# Nanobody mutations against a UBA domain-containing protein

Target, a UBA domain-containing protein: MKALILSYLVACDHLCQLGYVMAEVEEALEMFQNCETKAEEFLHLLSQFNEMGFQQNTIKEVLLVHENHRERALEELMMRVA

Starting nanobody, numbered sequentially along the chain: QVQLVESGGGLVQAGGSLRLSCAASGSVREIDNAGWYRQAPGKQRELVAAIFNNGITFYADSVKGRFTISRGNAKNTVYLQMNSLSVEDTAVYYCAAKVEEWSSSLGGLYEGAYWGQGTQVTVSS

A model of the two together, with the target as the first chain:
Amino acid sequence: MKALILSYLVACDHLCQLGYVMAEVEEALEMFQNCETKAEEFLHLLSQFNEMGFQQNTIKEVLLVHENHRERALEELMMRVA
Amino acid sequence: QVQLVESGGGLVQAGGSLRLSCAASGSVREIDNAGWYRQAPGKQRELVAAIFNNGITFYADSVKGRFTISRGNAKNTVYLQMNSLSVEDTAVYYCAAKVEEWSSSLGGLYEGAYWGQGTQVTVSS
């Protein structure tokens, strides 16, 4: 039984039904070892921070470093000097 | 040298209002991203409100609907309007901002990140 592959496909399907793009869903699940809860949290924060005007690749790096801690990631994004 | 100076703190009764000001001094072109943090004795500093260069705002859940962050007409000022204050709002409030500044030694416009010294807000019951 390939239970790990099936759970990955179910998580992908669920996150895509929430409106996230497949490529981003696959990346998020890979980053968080197929933990759907952490992947969804990451995707939600990525969308929120993107609306604030931060660059998408920068957001991804900062969220990974801070393990999805919203306040710590937002402080770094807000105060980051080039 | 840029400095952020907070003002407007003080003692207020529960249910009252205060308006905090943060002014950037020095060779400042404008405040970019800015936020208000607070720290109560024995607690970790927390972000209360932020305003970004695209005009989007952020508020902590504990202050939504009661606090409003805004920019002044001058590009070197940010405000925090605090309404319906309670004892739980007692803290030192800090302004933090990314600032566009002129540097004569580097010959141009540069960014810097700064924190103010803080202003005490005390809410009595």

Every structure and outcome here reflects a computed prediction, not a laboratory measurement.

## Trial 1

What do the binder mutations F58Y in CDR2 and A97I in CDR3 do?

Result: The variant is expected to be a stronger binder and becomes the incumbent, the base for further trials until it is beaten. Y58 keeps the old ring's packing against target M52 and R70, leaves target L74, and hydrogen-bonds to R70. Position 97 only grazes target M79 either way, so the new hydroxyl is the likelier cause.

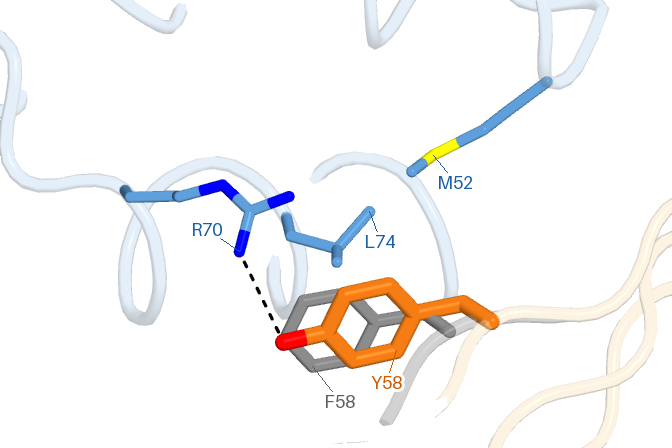
F58Y with target M52, R70 and L74: old side chain gray, new one orange, target residues blue. Only one of the repeated predictions is pictured each time, with dashes for its possible hydrogen bonds; the text counts only contacts that most of the models share.

## Trial 2

How does the binder fare with G35L in CDR1 and G112E in CDR3?

Result: It is inferior by the score. G35 skimmed target M78, whereas L35 rests against target E75 and M79; position 112 still just brushes target V81. Binder Y37 loses target E75, and binder R45 approaches the like-charged target R72, suggesting that added bulk shifts the fit.

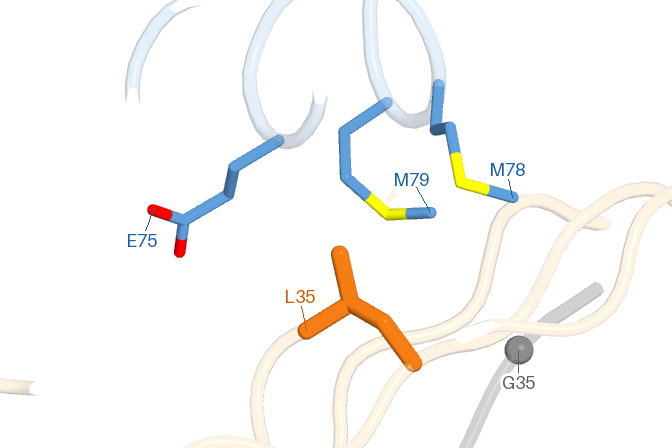
G35L with target E75, M78 and M79.

## Trial 3

What follows from A96M and E111M, both in CDR3?

Result: A much weaker binder is expected. A96 lay against target M79, and E111 hydrogen-bonded to the backbone of target A82. The variant cannot be placed reliably, so crowding at 96 and a lost bond at 111 are only inferences.

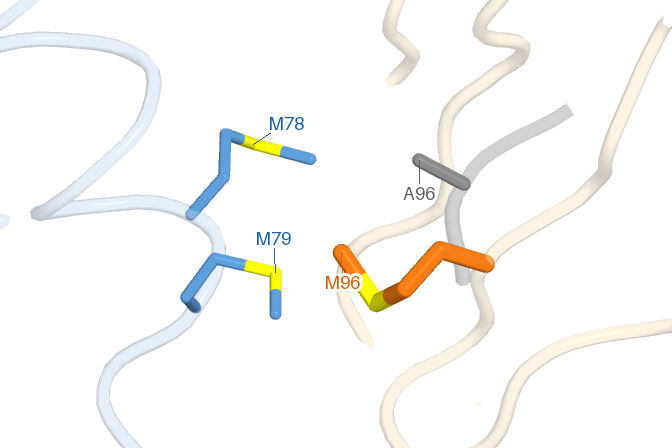
A96M beside target M78 and M79.

## Trial 4

What happens with F52R and I56E in CDR2, plus Y114I in CDR3?

Result: By the score, this is far inferior. Binder F52 sat among target M52, F54, L74 and M78, while the other two positions were peripheral. No dependable complex emerges, but charged arginine probably suits that hydrophobic patch poorly.

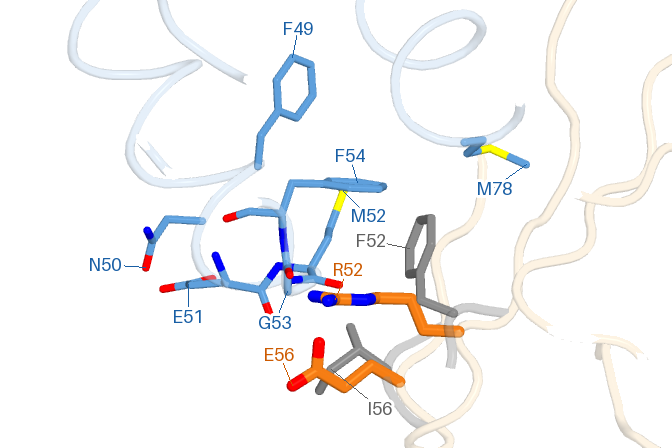
F52R and I56E overlaid on the earlier pose, with target E51, M52, F54 and M78.

## Trial 5

How do N33W in CDR1 and E111I and A113E in CDR3 compare with the incumbent?

Result: They are expected to give a weaker binder. W33 still touches target M78 but lacks asparagine's hydrogen bond to its backbone. Position 111 loses its bond to target A82, and 113 its packing against target M79. Any of these losses could contribute.

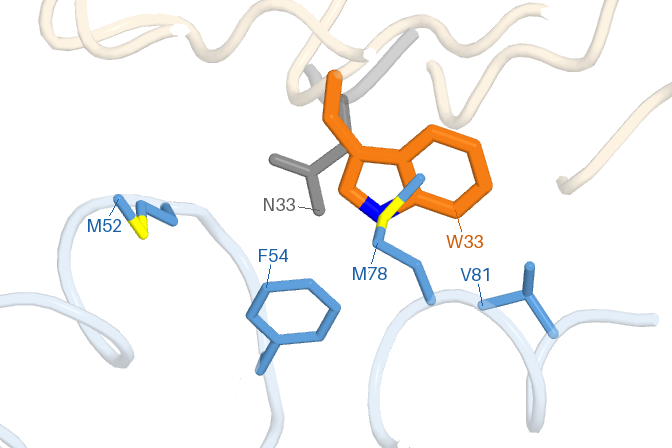
N33W with target M52, F54, M78 and V81, the old binder overlaid on the new pose.

## Trial 6

What is the effect of N54H and I56K in CDR2 with Y114V in CDR3?

Result: The design is far inferior by the score and has no trustworthy placement. Binder N54 hydrogen-bonded to the backbone of target E51 and M52, a geometry histidine may not reproduce. I56 and Y114 made little contact, though their mutations may also matter.

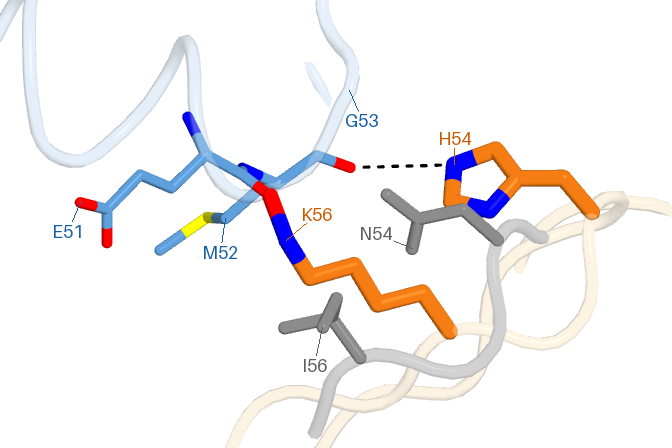
N54H and I56K near target E51, M52 and G53.

## Trial 7

What comes of pairing F52P in CDR2 with Y114L in CDR3?

Result: Expect a weaker binder. Proline retains target M52 but gives up target F54, L74 and M78, while position 114 stays marginal. New contacts between binder I56 and target E51 apparently cannot make up for the aromatic ring.

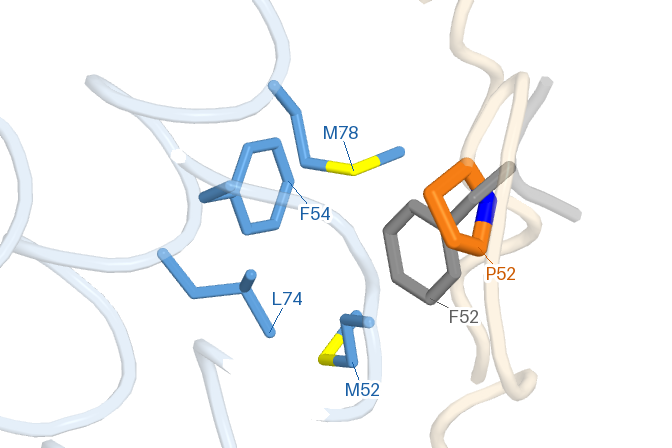
F52P with target M52, F54, L74 and M78.

## Trial 8

What if each CDR changes, through N33F, N54M and A113S?

Result: The variant is expected to be a far weaker binder, and its position on the target is uncertain. Both asparagines hydrogen-bonded to the target backbone, which their nonpolar replacements are ill equipped to do. Serine also adds polarity where alanine met target M79.

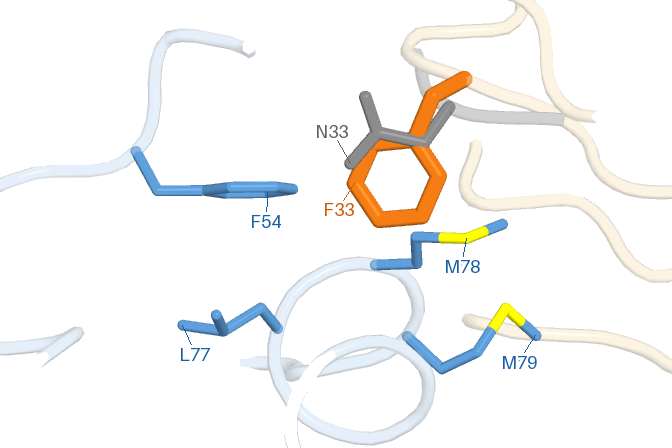
N33F overlaid on the earlier pose, with target F54, L77, M78 and M79.

## Trial 9

Where do Y58Q in CDR2 and I97Y in CDR3 leave the design?

Result: It is far inferior by the score. Glutamine removes the ring that lay against target M52 and R70, and tyrosine enlarges a residue that hardly reached the target. Without a reliable complex, the cause stays open.

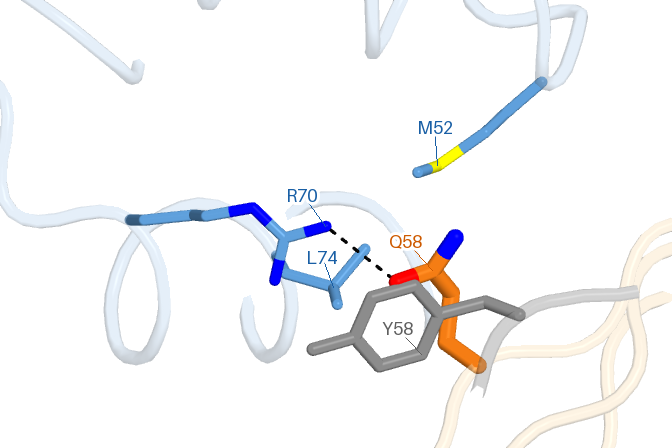
Y58Q with target M52, R70 and L74.

## Trial 10

How do N33S, Y58N and Y114N, one per CDR, perform?

Result: A far weaker binder is predicted, with no settled placement. All three side chains shrink, which may cost N33's contacts with target M78 and Y58's with target M52 and R70.

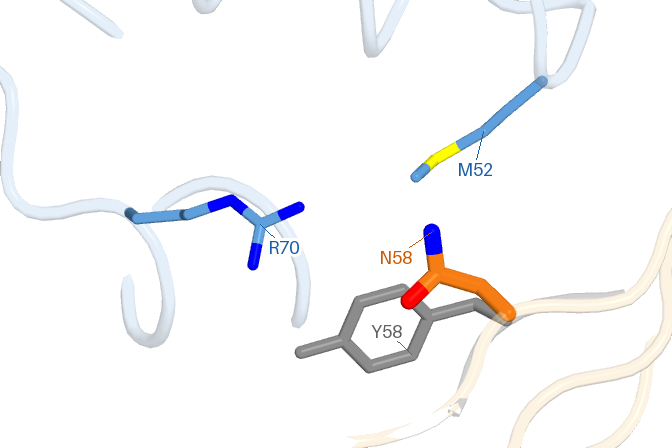
Y58N overlaid on the earlier pose, with target M52 and R70.

## Trial 11

What do A96W and Y114M do in CDR3?

Result: They make the design much inferior by the score, leaving its docking unresolved. As in trial 3, a large residue replaces the alanine against target M79. Space there may be tight, although neither trial isolates position 96.

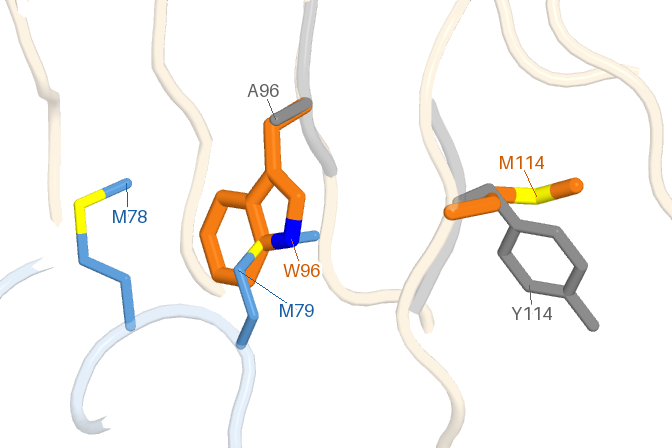
A96W and Y114M overlaid on the earlier pose, with target M78 and M79.

## Trial 12

What about A50L in CDR2 with G112Y in CDR3?

Result: This is expected to be a much weaker binder. A50 pressed against target M78, and G112 skirted target V81. Either larger side chain might obstruct the fit, but the modelled complex is too uncertain to tell.

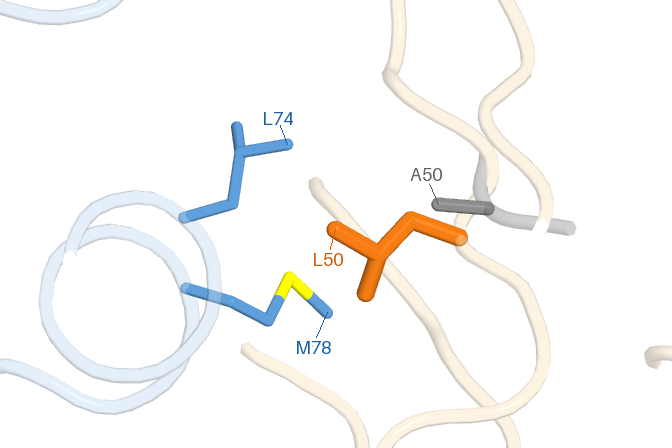
A50L beside target L74 and M78.

## Trial 13

How does Y58H in CDR2 combine with K98M and A113L in CDR3?

Result: The combination is far inferior by the score and yields no credible arrangement. Methionine cannot donate lysine's hydrogen bond to the backbone of target R80. Leucine may crowd target M79, and histidine may miss tyrosine's bond to target R70.

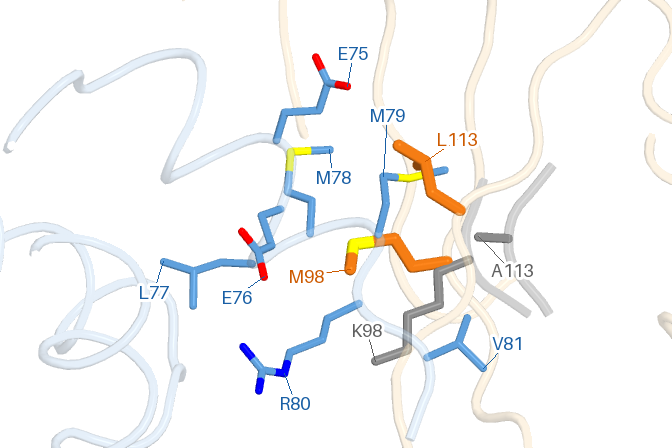
K98M and A113L overlaid on the earlier pose, with target E75 through V81.

## Trial 14

What results from N33G in CDR1 with K98Y and A113F in CDR3?

Result: The prediction is a far weaker binder that cannot be positioned with confidence. The side chains that bonded to the backbone of target M78 and R80 are gone, and phenylalanine may be too large beside target M79.

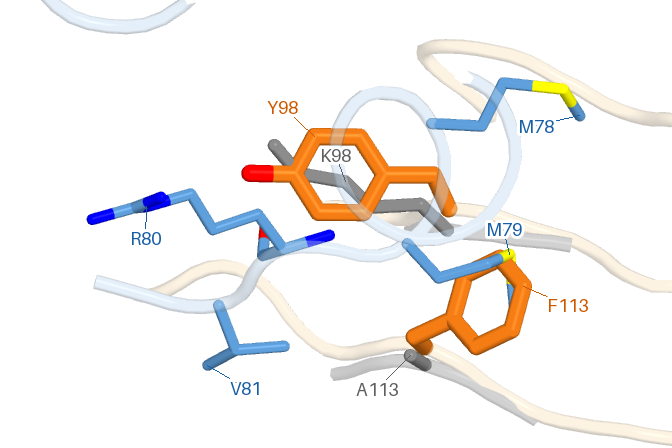
K98Y and A113F overlaid on the earlier pose, with target M78 through V81.

## Trial 15

How does the design respond to F52V in CDR2 and E111I in CDR3?

Result: It becomes far inferior by the score. V52 reaches only target F54, and I111 touches target V81 without glutamate's bond to target A82. Binder A113 and W115 also lose target M79, suggesting that the disruption spreads.

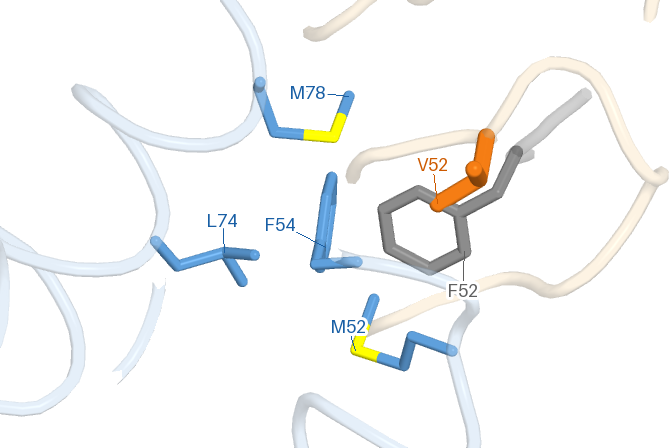
F52V with target M52, F54, L74 and M78.

## Trial 16

What do N33I, Y58I and K98E do across the three CDRs?

Result: A much weaker binder is expected, with no clear binding geometry. The original residues hydrogen-bonded to target M78, R70 and R80, respectively. Isoleucine's side chain cannot do so, and glutamate reverses lysine's charge, so all three bonds are plausibly lost.

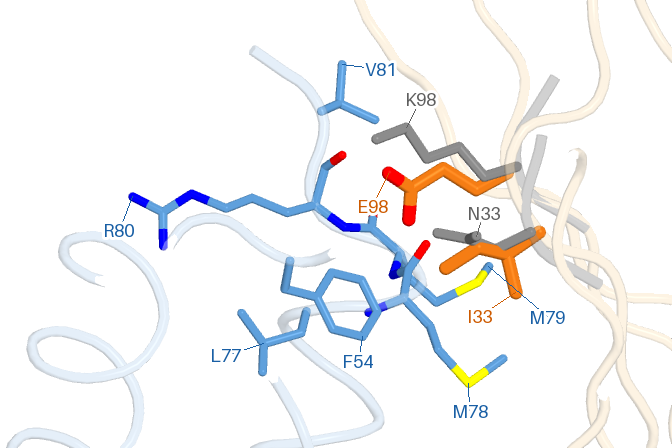
K98E and N33I overlaid on the earlier pose, with target F54 and L77 through V81.

## Trial 17

What happens when CDR2 takes I56V and Y58D?

Result: The variant is superior by the score and becomes the incumbent. D58 keeps contact with target M52 and forms a salt bridge with target R70. V56 settles against M52, whereas I56 merely brushed target E51. Binder L47 gains target E71, though binder N54 loses its bond to M52. Charge pairing could explain why aspartate fares better than the neutral replacements for Y58, but each came with other mutations.

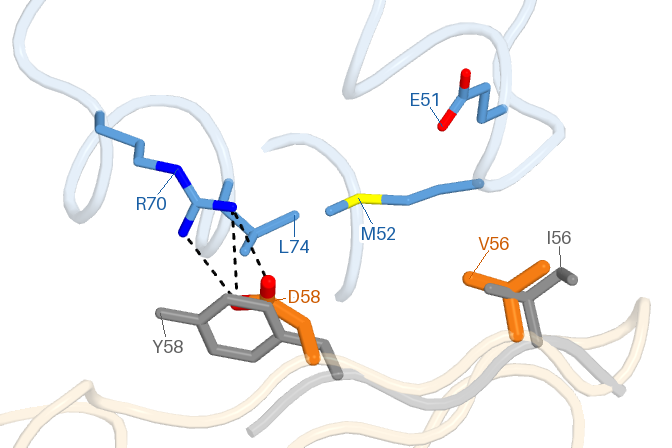
Y58D and I56V with target E51, M52, R70 and L74.

## Trial 18

What is the effect of D32L in CDR1 with I97A and Y110I in CDR3?

Result: This is expected to be a stronger binder, and all three mutations are kept. Positions 32 and 110 have no stable target contact before or after, and the restored A97 still grazes target M79. Elsewhere, binder Y37 gains a hydrogen bond to target E75, and binder K98 now leans on M79. The mutated residues' own contacts do not explain the gain.

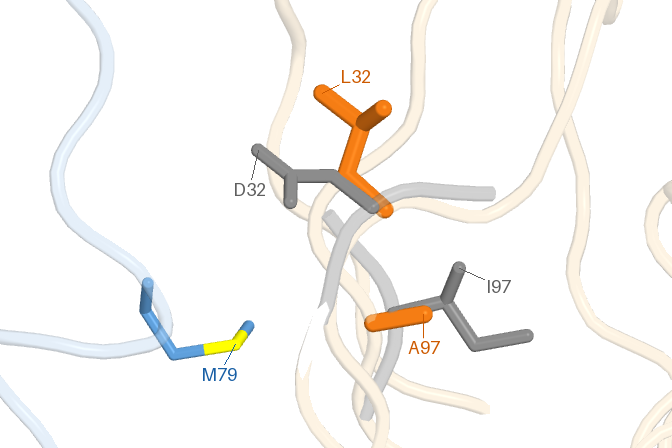
I97A and D32L with target M79.

## What the target wants

The best design comes from trial 18 and is far superior to the start by the score, differing from it by D32L, I56V, F58D and Y110I.

Final sequence: QVQLVESGGGLVQAGGSLRLSCAASGSVREILNAGWYRQAPGKQRELVAAIFNNGVTDYADSVKGRFTISRGNAKNTVYLQMNSLSVEDTAVYYCAAKVEEWSSSLGGLIEGAYWGQGTQVTVSS

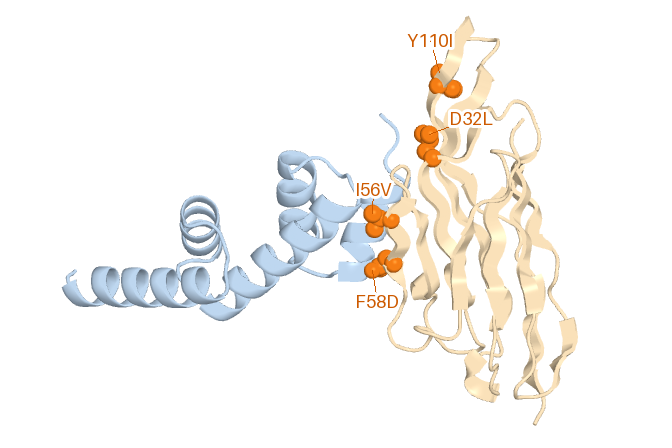
The final complex, target pale blue and binder pale orange, with side chains that differ from the start as orange spheres.

The predictions favor phenylalanine at binder position 52, covering target M52, F54, L74 and M78, and small alanines at 50, 96 and 113 against target M78 and M79. Around this hydrophobic center, binder N33, N54, K98 and E111 hydrogen-bond to the target backbone. Binder D58 and R45 pair with the opposite charges of target R70 and E75, while V56 and framework Y37, L47 and W115 add packing.

They disfavor variants that remove the aromatic ring at 52, enlarge those alanines or the glycines at 35 and 112, or replace the backbone-binding side chains. Because every trial combines mutations, each single-position preference remains an inference.